# Designing a minibinder against a NifU family protein

Our target is a NifU family protein from Chloroflexota.

Target sequence: MTDQTTTDEQRLKDLLQNISSYMEQYHNGWVKYVEFDGKVLKVQLGGACNGCDLTQTTLNGWIAGTIKPFFPQIESVEAV

Starting binder: GEEEEEEPDNVEDLIKIVKKLLEKILKKAEGKMSPEQVEEIRKQFEEVIRWAEEHPDDPEAKFHLKFYAIVMRQFLKELEDS

Structure prediction before any mutation:
Amino acid sequence: MTDQTTTDEQRLKDLLQNISSYMEQYHNGWVKYVEFDGKVLKVQLGGACNGCDLTQTTLNGWIAGTIKPFFPQIESVEAV
Amino acid sequence: GEEEEEEPDNVEDLIKIVKKLLEKILKKAEGKMSPEQVEEIRKQFEEVIRWAEEHPDDPEAKFHLKFYAIVMRQFLKELEDS
């Protein structure tokens, strides 16, 4: 039986990679999966200041708000 | 195969895409998600759609809608695979 934590980790990595690819193409920014312990998703944000006024705090909030409805076990998304 | 990734760069067409994805997700999620979770998803997407309709020239509106479409497509795929 597949480890549930591993499955959620892979889902989040794929999701963040898809988001990062869009950010890299459009805003020269990126987001990277760091860690998920089952409640807290840690990401790293960078490069997001070219031509868009989106701070890392704003981007982190968007990621959290978009993801949480689909991953109800996530309590918070933290940028590290 | 990038024809669909050349989607219109306008908010109105992106809203149609997000609405269609939402309908598919909600139908696939019936019985798999609690009514509270379903309502939260609907409420959030309606809020984003309304904001985008009010700000069609804002680059954030298009960014948000594309951001949501990315997440929604992956979640729909996961529902189909589960």

Every structure and binding change we discuss is a computer's prediction, not a laboratory observation.

## Helix 3 and its neighbours

Round 1 makes three substitutions in the binder's third helix: lysine 66 to proline, phenylalanine 75 to tyrosine and glutamate 78 to aspartate. The original residues touch the target's Tyr22, Phe70 and Arg11 respectively, the glutamate through a salt bridge. Predicted affinity holds about steady, so the start remains our baseline. Each position keeps its partner, though the shorter aspartate gives up the salt bridge.

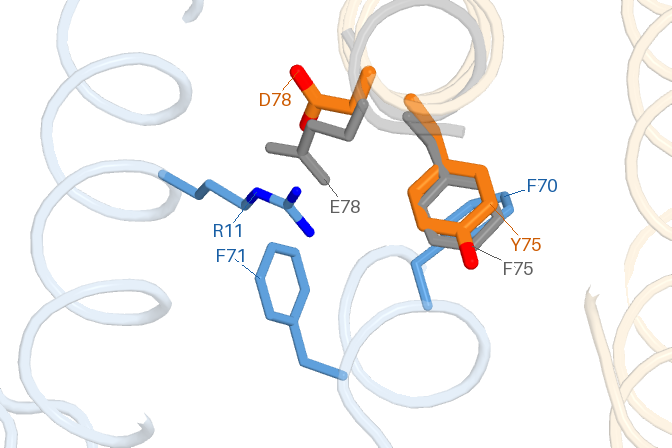
Glutamate 78 to aspartate and phenylalanine 75 to tyrosine, with old side chains gray, new ones orange, and the target's Arg11, Phe70 and Phe71 blue. In every panel, a dashed line is a polar contact in that particular model; the discussion ignores those that don't recur across predictions.

Round 2 takes isoleucine 25 to valine, phenylalanine 67 to tyrosine and isoleucine 70 to leucine. Position 25, in helix 1, rests on the target's Phe70, while the other two share its hydrophobic surface around Ile19. Computed binding goes down. The tyrosine hydrogen-bonds to the target's Thr66 but leaves Ile63, and both isoleucine replacements loosen their hold. Perhaps a hydrogen bond cannot repay that much packing.

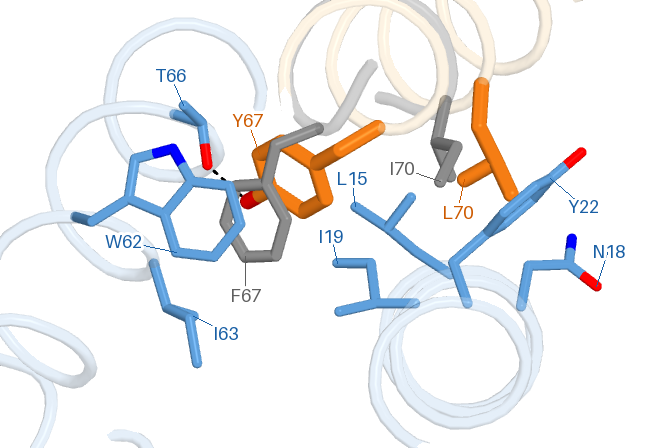
Phenylalanine 67 to tyrosine and isoleucine 70 to leucine, near the target's Ile19, Trp62 and Thr66.

In round 3 we have leucine 22 to methionine, proline 59 to arginine and lysine 66 to asparagine. Only the lysine has a steady partner, the target's Tyr22. Predicted affinity rises, giving a new baseline. The binder's Arg59 reaches the target's His27 and hydrogen-bonds to it and to the backbone of Tyr26 and Asn50, while the binder's Asn66 hydrogen-bonds to the target's Tyr22. Either polar anchor could be helping.

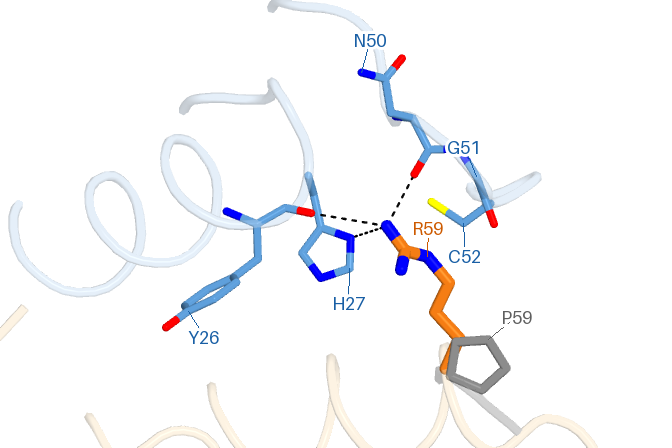
Proline 59 to arginine, beside the target's Tyr26, His27 and Asn50.

Round 4 pairs glutamate 23 to arginine, away from the interface, with phenylalanine 63 to methionine, where the ring lies among the target's Tyr22, Met23, His27, Leu54, Leu59 and Trp62. Predicted binding is stronger, and we keep both. The methionine retains these partners except Met23 and Leu59. A flexible chain may fit better here, although the contacts alone don't explain the gain.

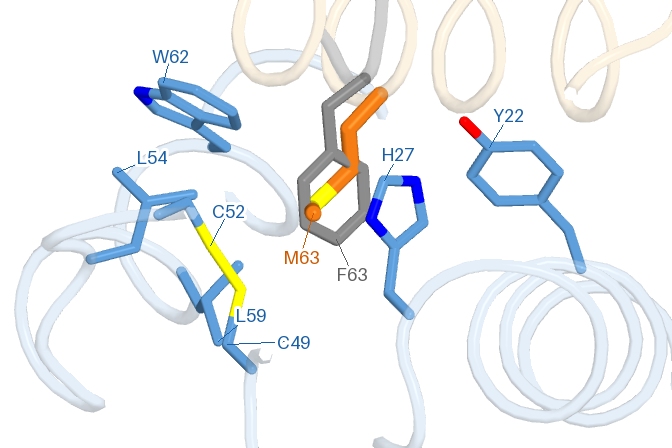
Phenylalanine 63 to methionine, among the target's Tyr22, His27, Leu54 and Trp62.

Round 5 brings isoleucine 25 to tyrosine and phenylalanine 75 to leucine, both at positions touching the target's Phe70. This design scores below the baseline. The binder sits differently, with its new tyrosine on the target's Thr66 and Pro69 and its leucine on Leu15 and Phe70. The bulky tyrosine may force that shift.

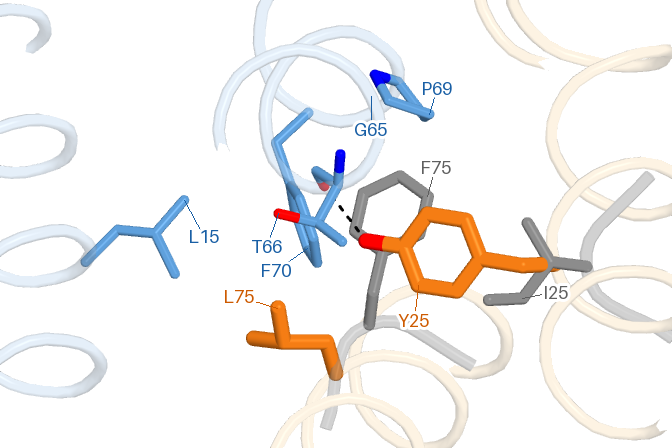
Isoleucine 25 to tyrosine and phenylalanine 75 to leucine near the target's Thr66, Pro69 and Phe70, with the old binder laid onto the new pose.

## Around the target's His27 and Trp62

Round 6 combines arginine 59 to threonine, histidine 64 to phenylalanine and asparagine 66 to valine. The outgoing residues engage the target's His27, Trp62 and Tyr22 respectively. Predicted affinity falls sharply. The phenylalanine spreads onto the target's Gly65 and Thr66, but threonine makes no lasting contact and valine cannot hydrogen-bond through its side chain. Losing both polar anchors is the likely cost.

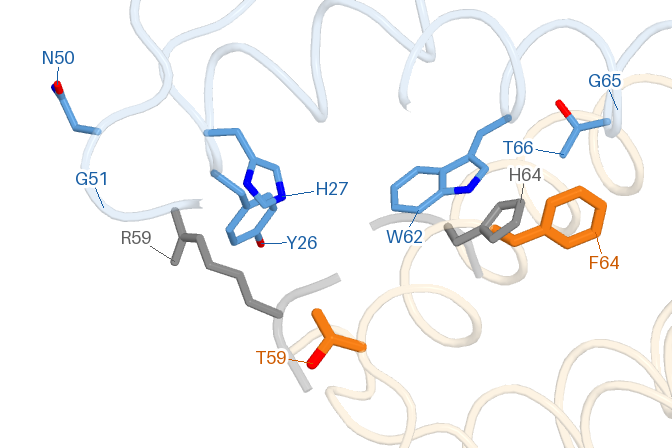
Histidine 64 to phenylalanine and arginine 59 to threonine, with the target's His27, Asn50 and Trp62.

For round 7, take glutamate 5 to lysine, isoleucine 41 to valine, histidine 64 to glutamine and phenylalanine 67 to tyrosine. On the target, these positions respectively graze Gln25 and Tyr26, cover Pro69 and Phe70, touch Trp62, and fill the patch around Ile19. Computed binding goes down a long way. Glutamine keeps its partner, but lysine loses touch, valine hardly reaches, and tyrosine lets go of the target's Tyr22, Met23 and Ile63. Thinner hydrophobic packing probably contributes.

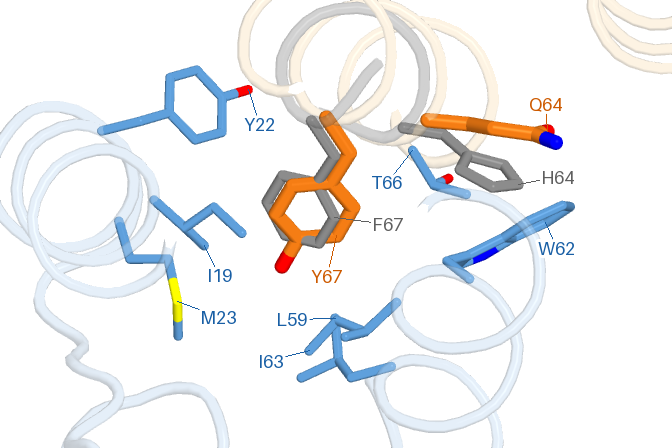
Phenylalanine 67 to tyrosine and histidine 64 to glutamine, facing the target's Ile19, Trp62 and Ile63.

Round 8 tries glutamate 5 to leucine, glutamate 60 to lysine, phenylalanine 67 to tyrosine and glutamate 78 to lysine. Positions 5 and 67 start as before; the binder's Glu60 touches the target's Cys52 and Leu54, and its Glu78 pairs with the target's Arg11. Predicted binding is far weaker. No reliable pose emerges, so we cannot read contacts. A lysine facing arginine and a hydroxyl in a greasy patch are both plausible causes.

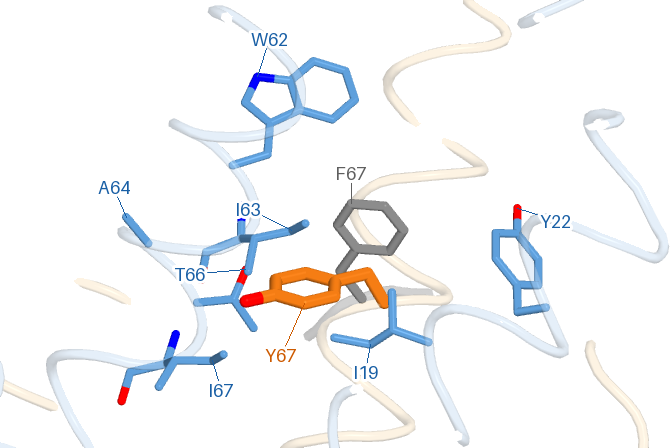
Phenylalanine 67 to tyrosine near the target's Ile19, Trp62 and Ile63, with the variant laid onto the earlier design's pose.

## The N-terminal loop and the ends of helix 3

Round 9 changes glutamate 7 to aspartate, glutamine 74 to methionine and phenylalanine 75 to tyrosine. The loop glutamate hydrogen-bonds to the target's Tyr22 and His27, the glutamine to its Arg11 backbone, and the phenylalanine meets its Phe70. Predicted affinity decreases. Those hydrogen bonds disappear, while methionine lies on the target's Asp14 and Leu15 and tyrosine stays on Phe70. The lost bonds may matter, but we can't single out a cause.

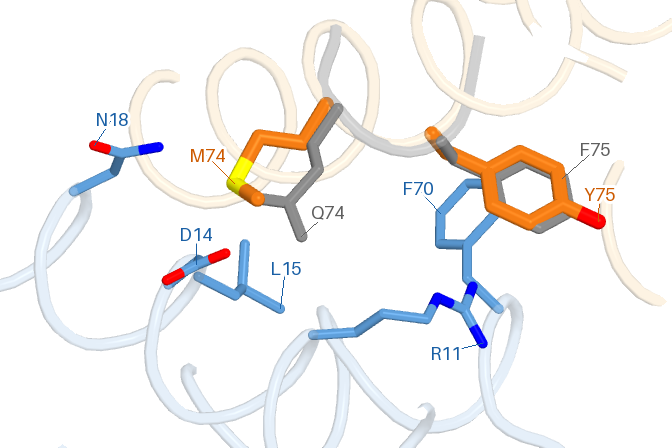
Glutamine 74 to methionine and phenylalanine 75 to tyrosine, by the target's Asp14, Leu15 and Phe70.

Round 10 involves glutamate 3 to valine, at a position without a partner, plus glutamate 7 to lysine and phenylalanine 75 to asparagine, whose contacts we just saw. It scores level with the baseline. Lysine touches only the target's Tyr26, while asparagine keeps Phe70 and hydrogen-bonds to Arg11. Gains and losses may be cancelling.

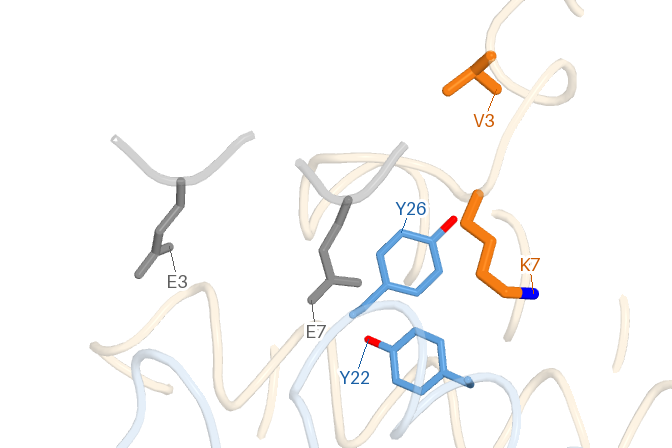
Glutamate 7 to lysine and glutamate 3 to valine, with the target's Tyr22 and Tyr26 and the old binder laid onto the new pose.

In round 11, glutamate 7 to arginine revisits that hydrogen-bonding loop residue, alongside tyrosine 68 to serine, where the ring leans on the target's Thr66. Computed binding is essentially unchanged. Arginine finds no steady partner and serine only brushes the threonine, so neither original side chain appears essential.

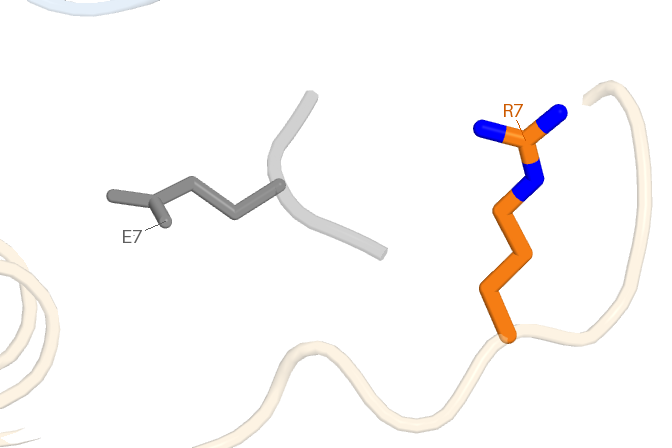
Glutamate 7 to arginine, with the old binder laid onto the new pose and no target residue near enough to draw.

Round 12 makes four substitutions: glutamate 5 to proline, proline 8 to alanine, glutamate 60 to alanine and lysine 77 to arginine. The first two positions lie by the target's Tyr26, the third on its Cys52 and Leu54, and the fourth has no partner. Predicted binding is weaker. Both loop positions lose contact, and the binder's Ala60 touches the target's Trp62 instead. The rigid proline at 8 may have been holding the loop in place.

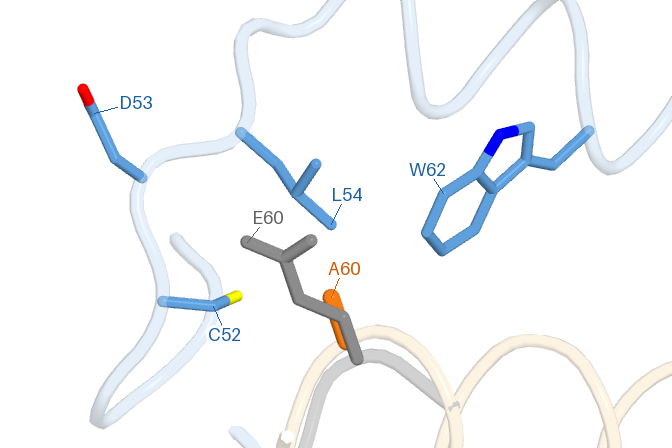
Glutamate 60 to alanine, near the target's Cys52, Leu54 and Trp62.

## Facing the target's Leu15 and Phe70

Round 13 introduces leucine 26 to alanine, histidine 64 to arginine, tyrosine 68 to methionine and glutamine 74 to methionine. The leucine makes no steady target contact; the others meet the target's Trp62, Thr66, and Arg11 and Leu15, respectively. Predicted affinity increases, and this becomes the baseline. Arginine stays on the tryptophan, where its charge could interact with the ring. The binder's Met68 barely reaches the target's Thr66, while its Met74 lies against the target's Leu15 and Phe71. That nonpolar packing may help, but the same methionine appeared in round 9, so company evidently matters.

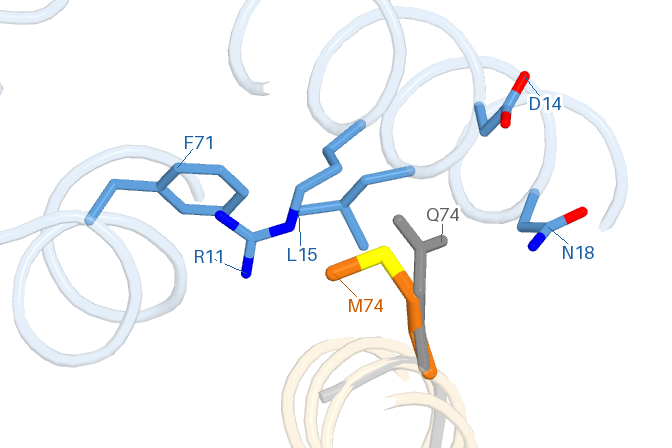
Glutamine 74 to methionine, beside the target's Arg11, Leu15 and Phe71.

Round 14 takes glutamate 3 to glycine, phenylalanine 45 to alanine and valine 71 to alanine. By now only the valine touches the target, at Leu15, Thr66 and Phe70. The result scores above the baseline and replaces it. The binder's Ala71 keeps the target's Leu15 and Phe70, and its Met68 and Met74 pick up the target's Phe70 and Arg11 respectively. Less bulk may let the helix settle closer.

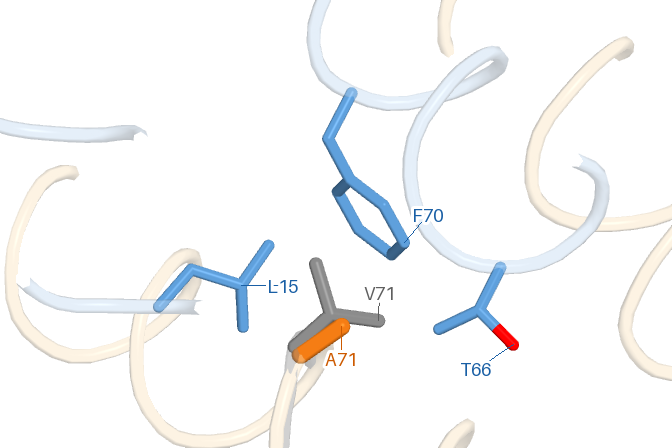
Valine 71 to alanine, facing the target's Leu15, Thr66 and Phe70.

## Along the target's Tyr22, Tyr26 and His27

Round 15 bundles proline 8 to alanine, arginine 59 to proline, arginine 64 to tyrosine and methionine 68 to tyrosine. These positions touch the target's Tyr26, His27, Trp62 and Phe70, in that order. Computed binding goes down. Both tyrosines keep their positions' partners, but alanine loses contact and proline only skims the histidine. A weaker grip on this edge is a reasonable explanation.

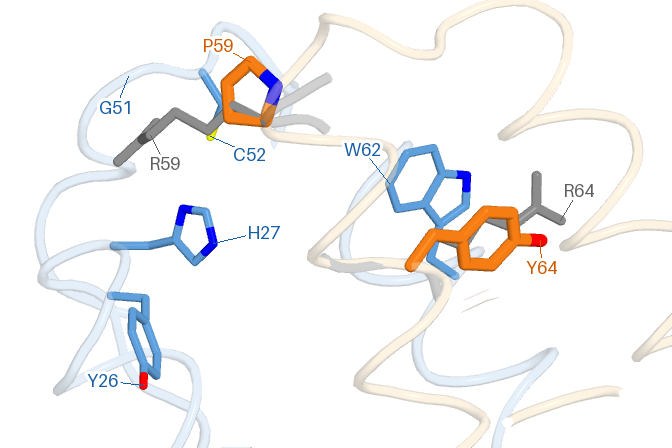
Arginine 59 to proline and arginine 64 to tyrosine, with the target's His27 and Trp62.

Round 16 couples proline 8 to valine, at the contact with the target's Tyr26, and methionine 63 to asparagine, amid its Tyr22, His27, Leu54 and Trp62. Predicted affinity falls. Valine loses touch, while asparagine hydrogen-bonds to the target's Tyr22 and Asn28 but abandons His27 and Leu54. This site probably prefers a longer, nonpolar chain.

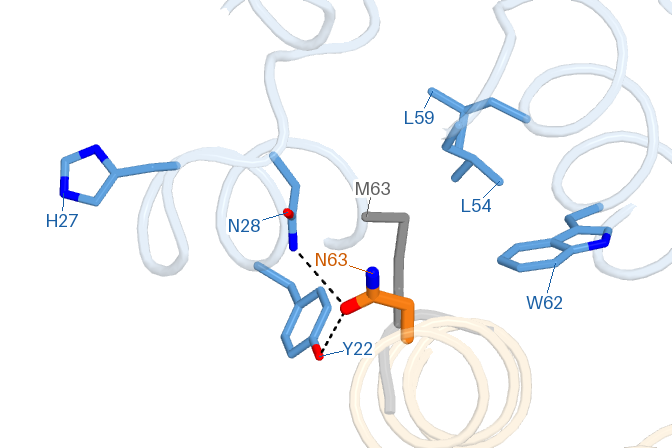
Methionine 63 to asparagine, among the target's Tyr22, Asn28, Leu54 and Trp62.

Round 17 changes glutamate 5 to lysine and glutamate 6 to aspartate, both only grazing the target near Tyr26. Predicted affinity stays about where it was. Neither replacement makes steady contact, suggesting these positions contribute little.

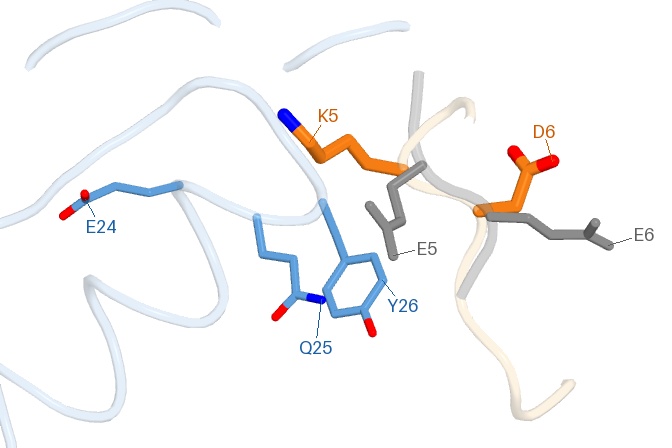
Glutamate 5 to lysine and glutamate 6 to aspartate, near the target's Gln25 and Tyr26.

Round 18 tests glutamate 7 to asparagine, arginine 59 to asparagine and arginine 64 to methionine. The glutamate hydrogen-bonds to the target's Tyr22 and His27, and the arginines rest on its His27 and Trp62. Predicted binding is much weaker. Methionine keeps the tryptophan, but both asparagines lose the target, and the binder's Pro8 slips off the target's Tyr26. Since position 7 tolerated change earlier, losing the arginines seems the likelier cause.

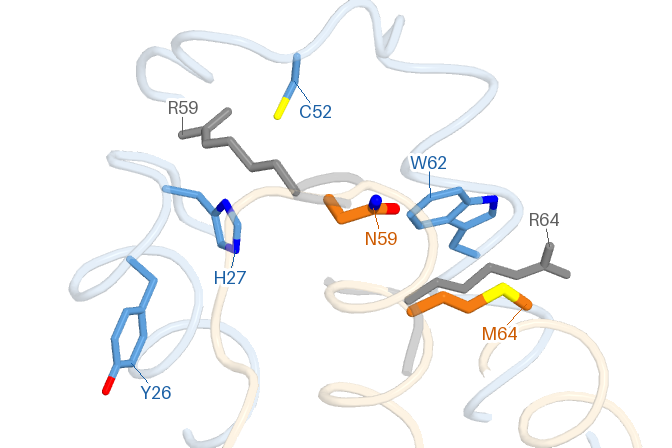
Arginine 59 to asparagine and arginine 64 to methionine, with the target's Tyr26, His27 and Trp62.

## What this target wants

Our best design comes from round 14 and carries the substitutions of rounds 3, 4, 13 and 14. Its predicted binding is far stronger than the start's, with a confidently modelled interface.

Final binder: GEGEEEEPDNVEDLIKIVKKLMRKIAKKAEGKMSPEQVEEIRKQAEEVIRWAEEHPDDREAKMRLNFMAIAMRMFLKELEDS

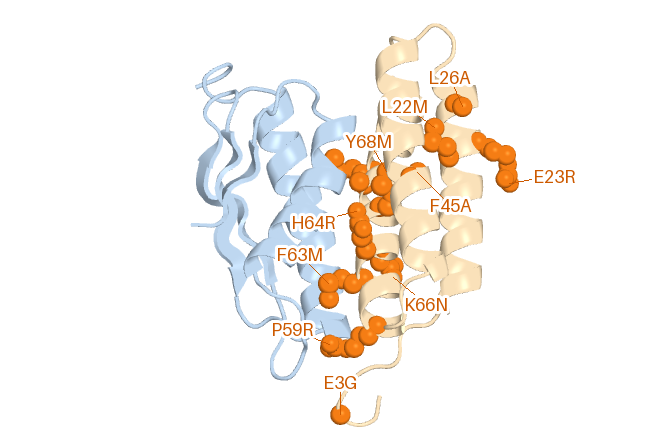
The final complex, with the target pale blue, the binder pale orange and side chains that differ from the start as orange spheres.

No substitution was tested alone, so these lessons are inferences. The predictions favor a hydrophobic centre on helix 3, with the binder's Met63, Phe67 and Ile70 covering the target's surface around Ile19, Tyr22 and Trp62. Beside it, they favor a small residue at binder position 71 and flexible methionines at 68 and 74, facing the target's Phe70 and Leu15. From helix 2, the binder's Ile41 covers the target's Pro69 and Phe70.

At the edges, the predictions favor a long arginine at binder position 59 against the target's His27, an asparagine at 66 to hydrogen-bond with its Tyr22, and a proline at 8 on its Tyr26. Arginine at 64 suits the target's Trp62, though many side chains reach that ring. Binder positions 5, 6, 7 and 75 look more forgiving.

What should we avoid? Designs with tyrosine at binder position 67, a shorter residue replacing Arg59, or Pro8 removed all have weaker predicted binding. On thinner evidence, the predictions also argue against a short polar residue at 63, and against a positive charge at 78, opposite the target's Arg11.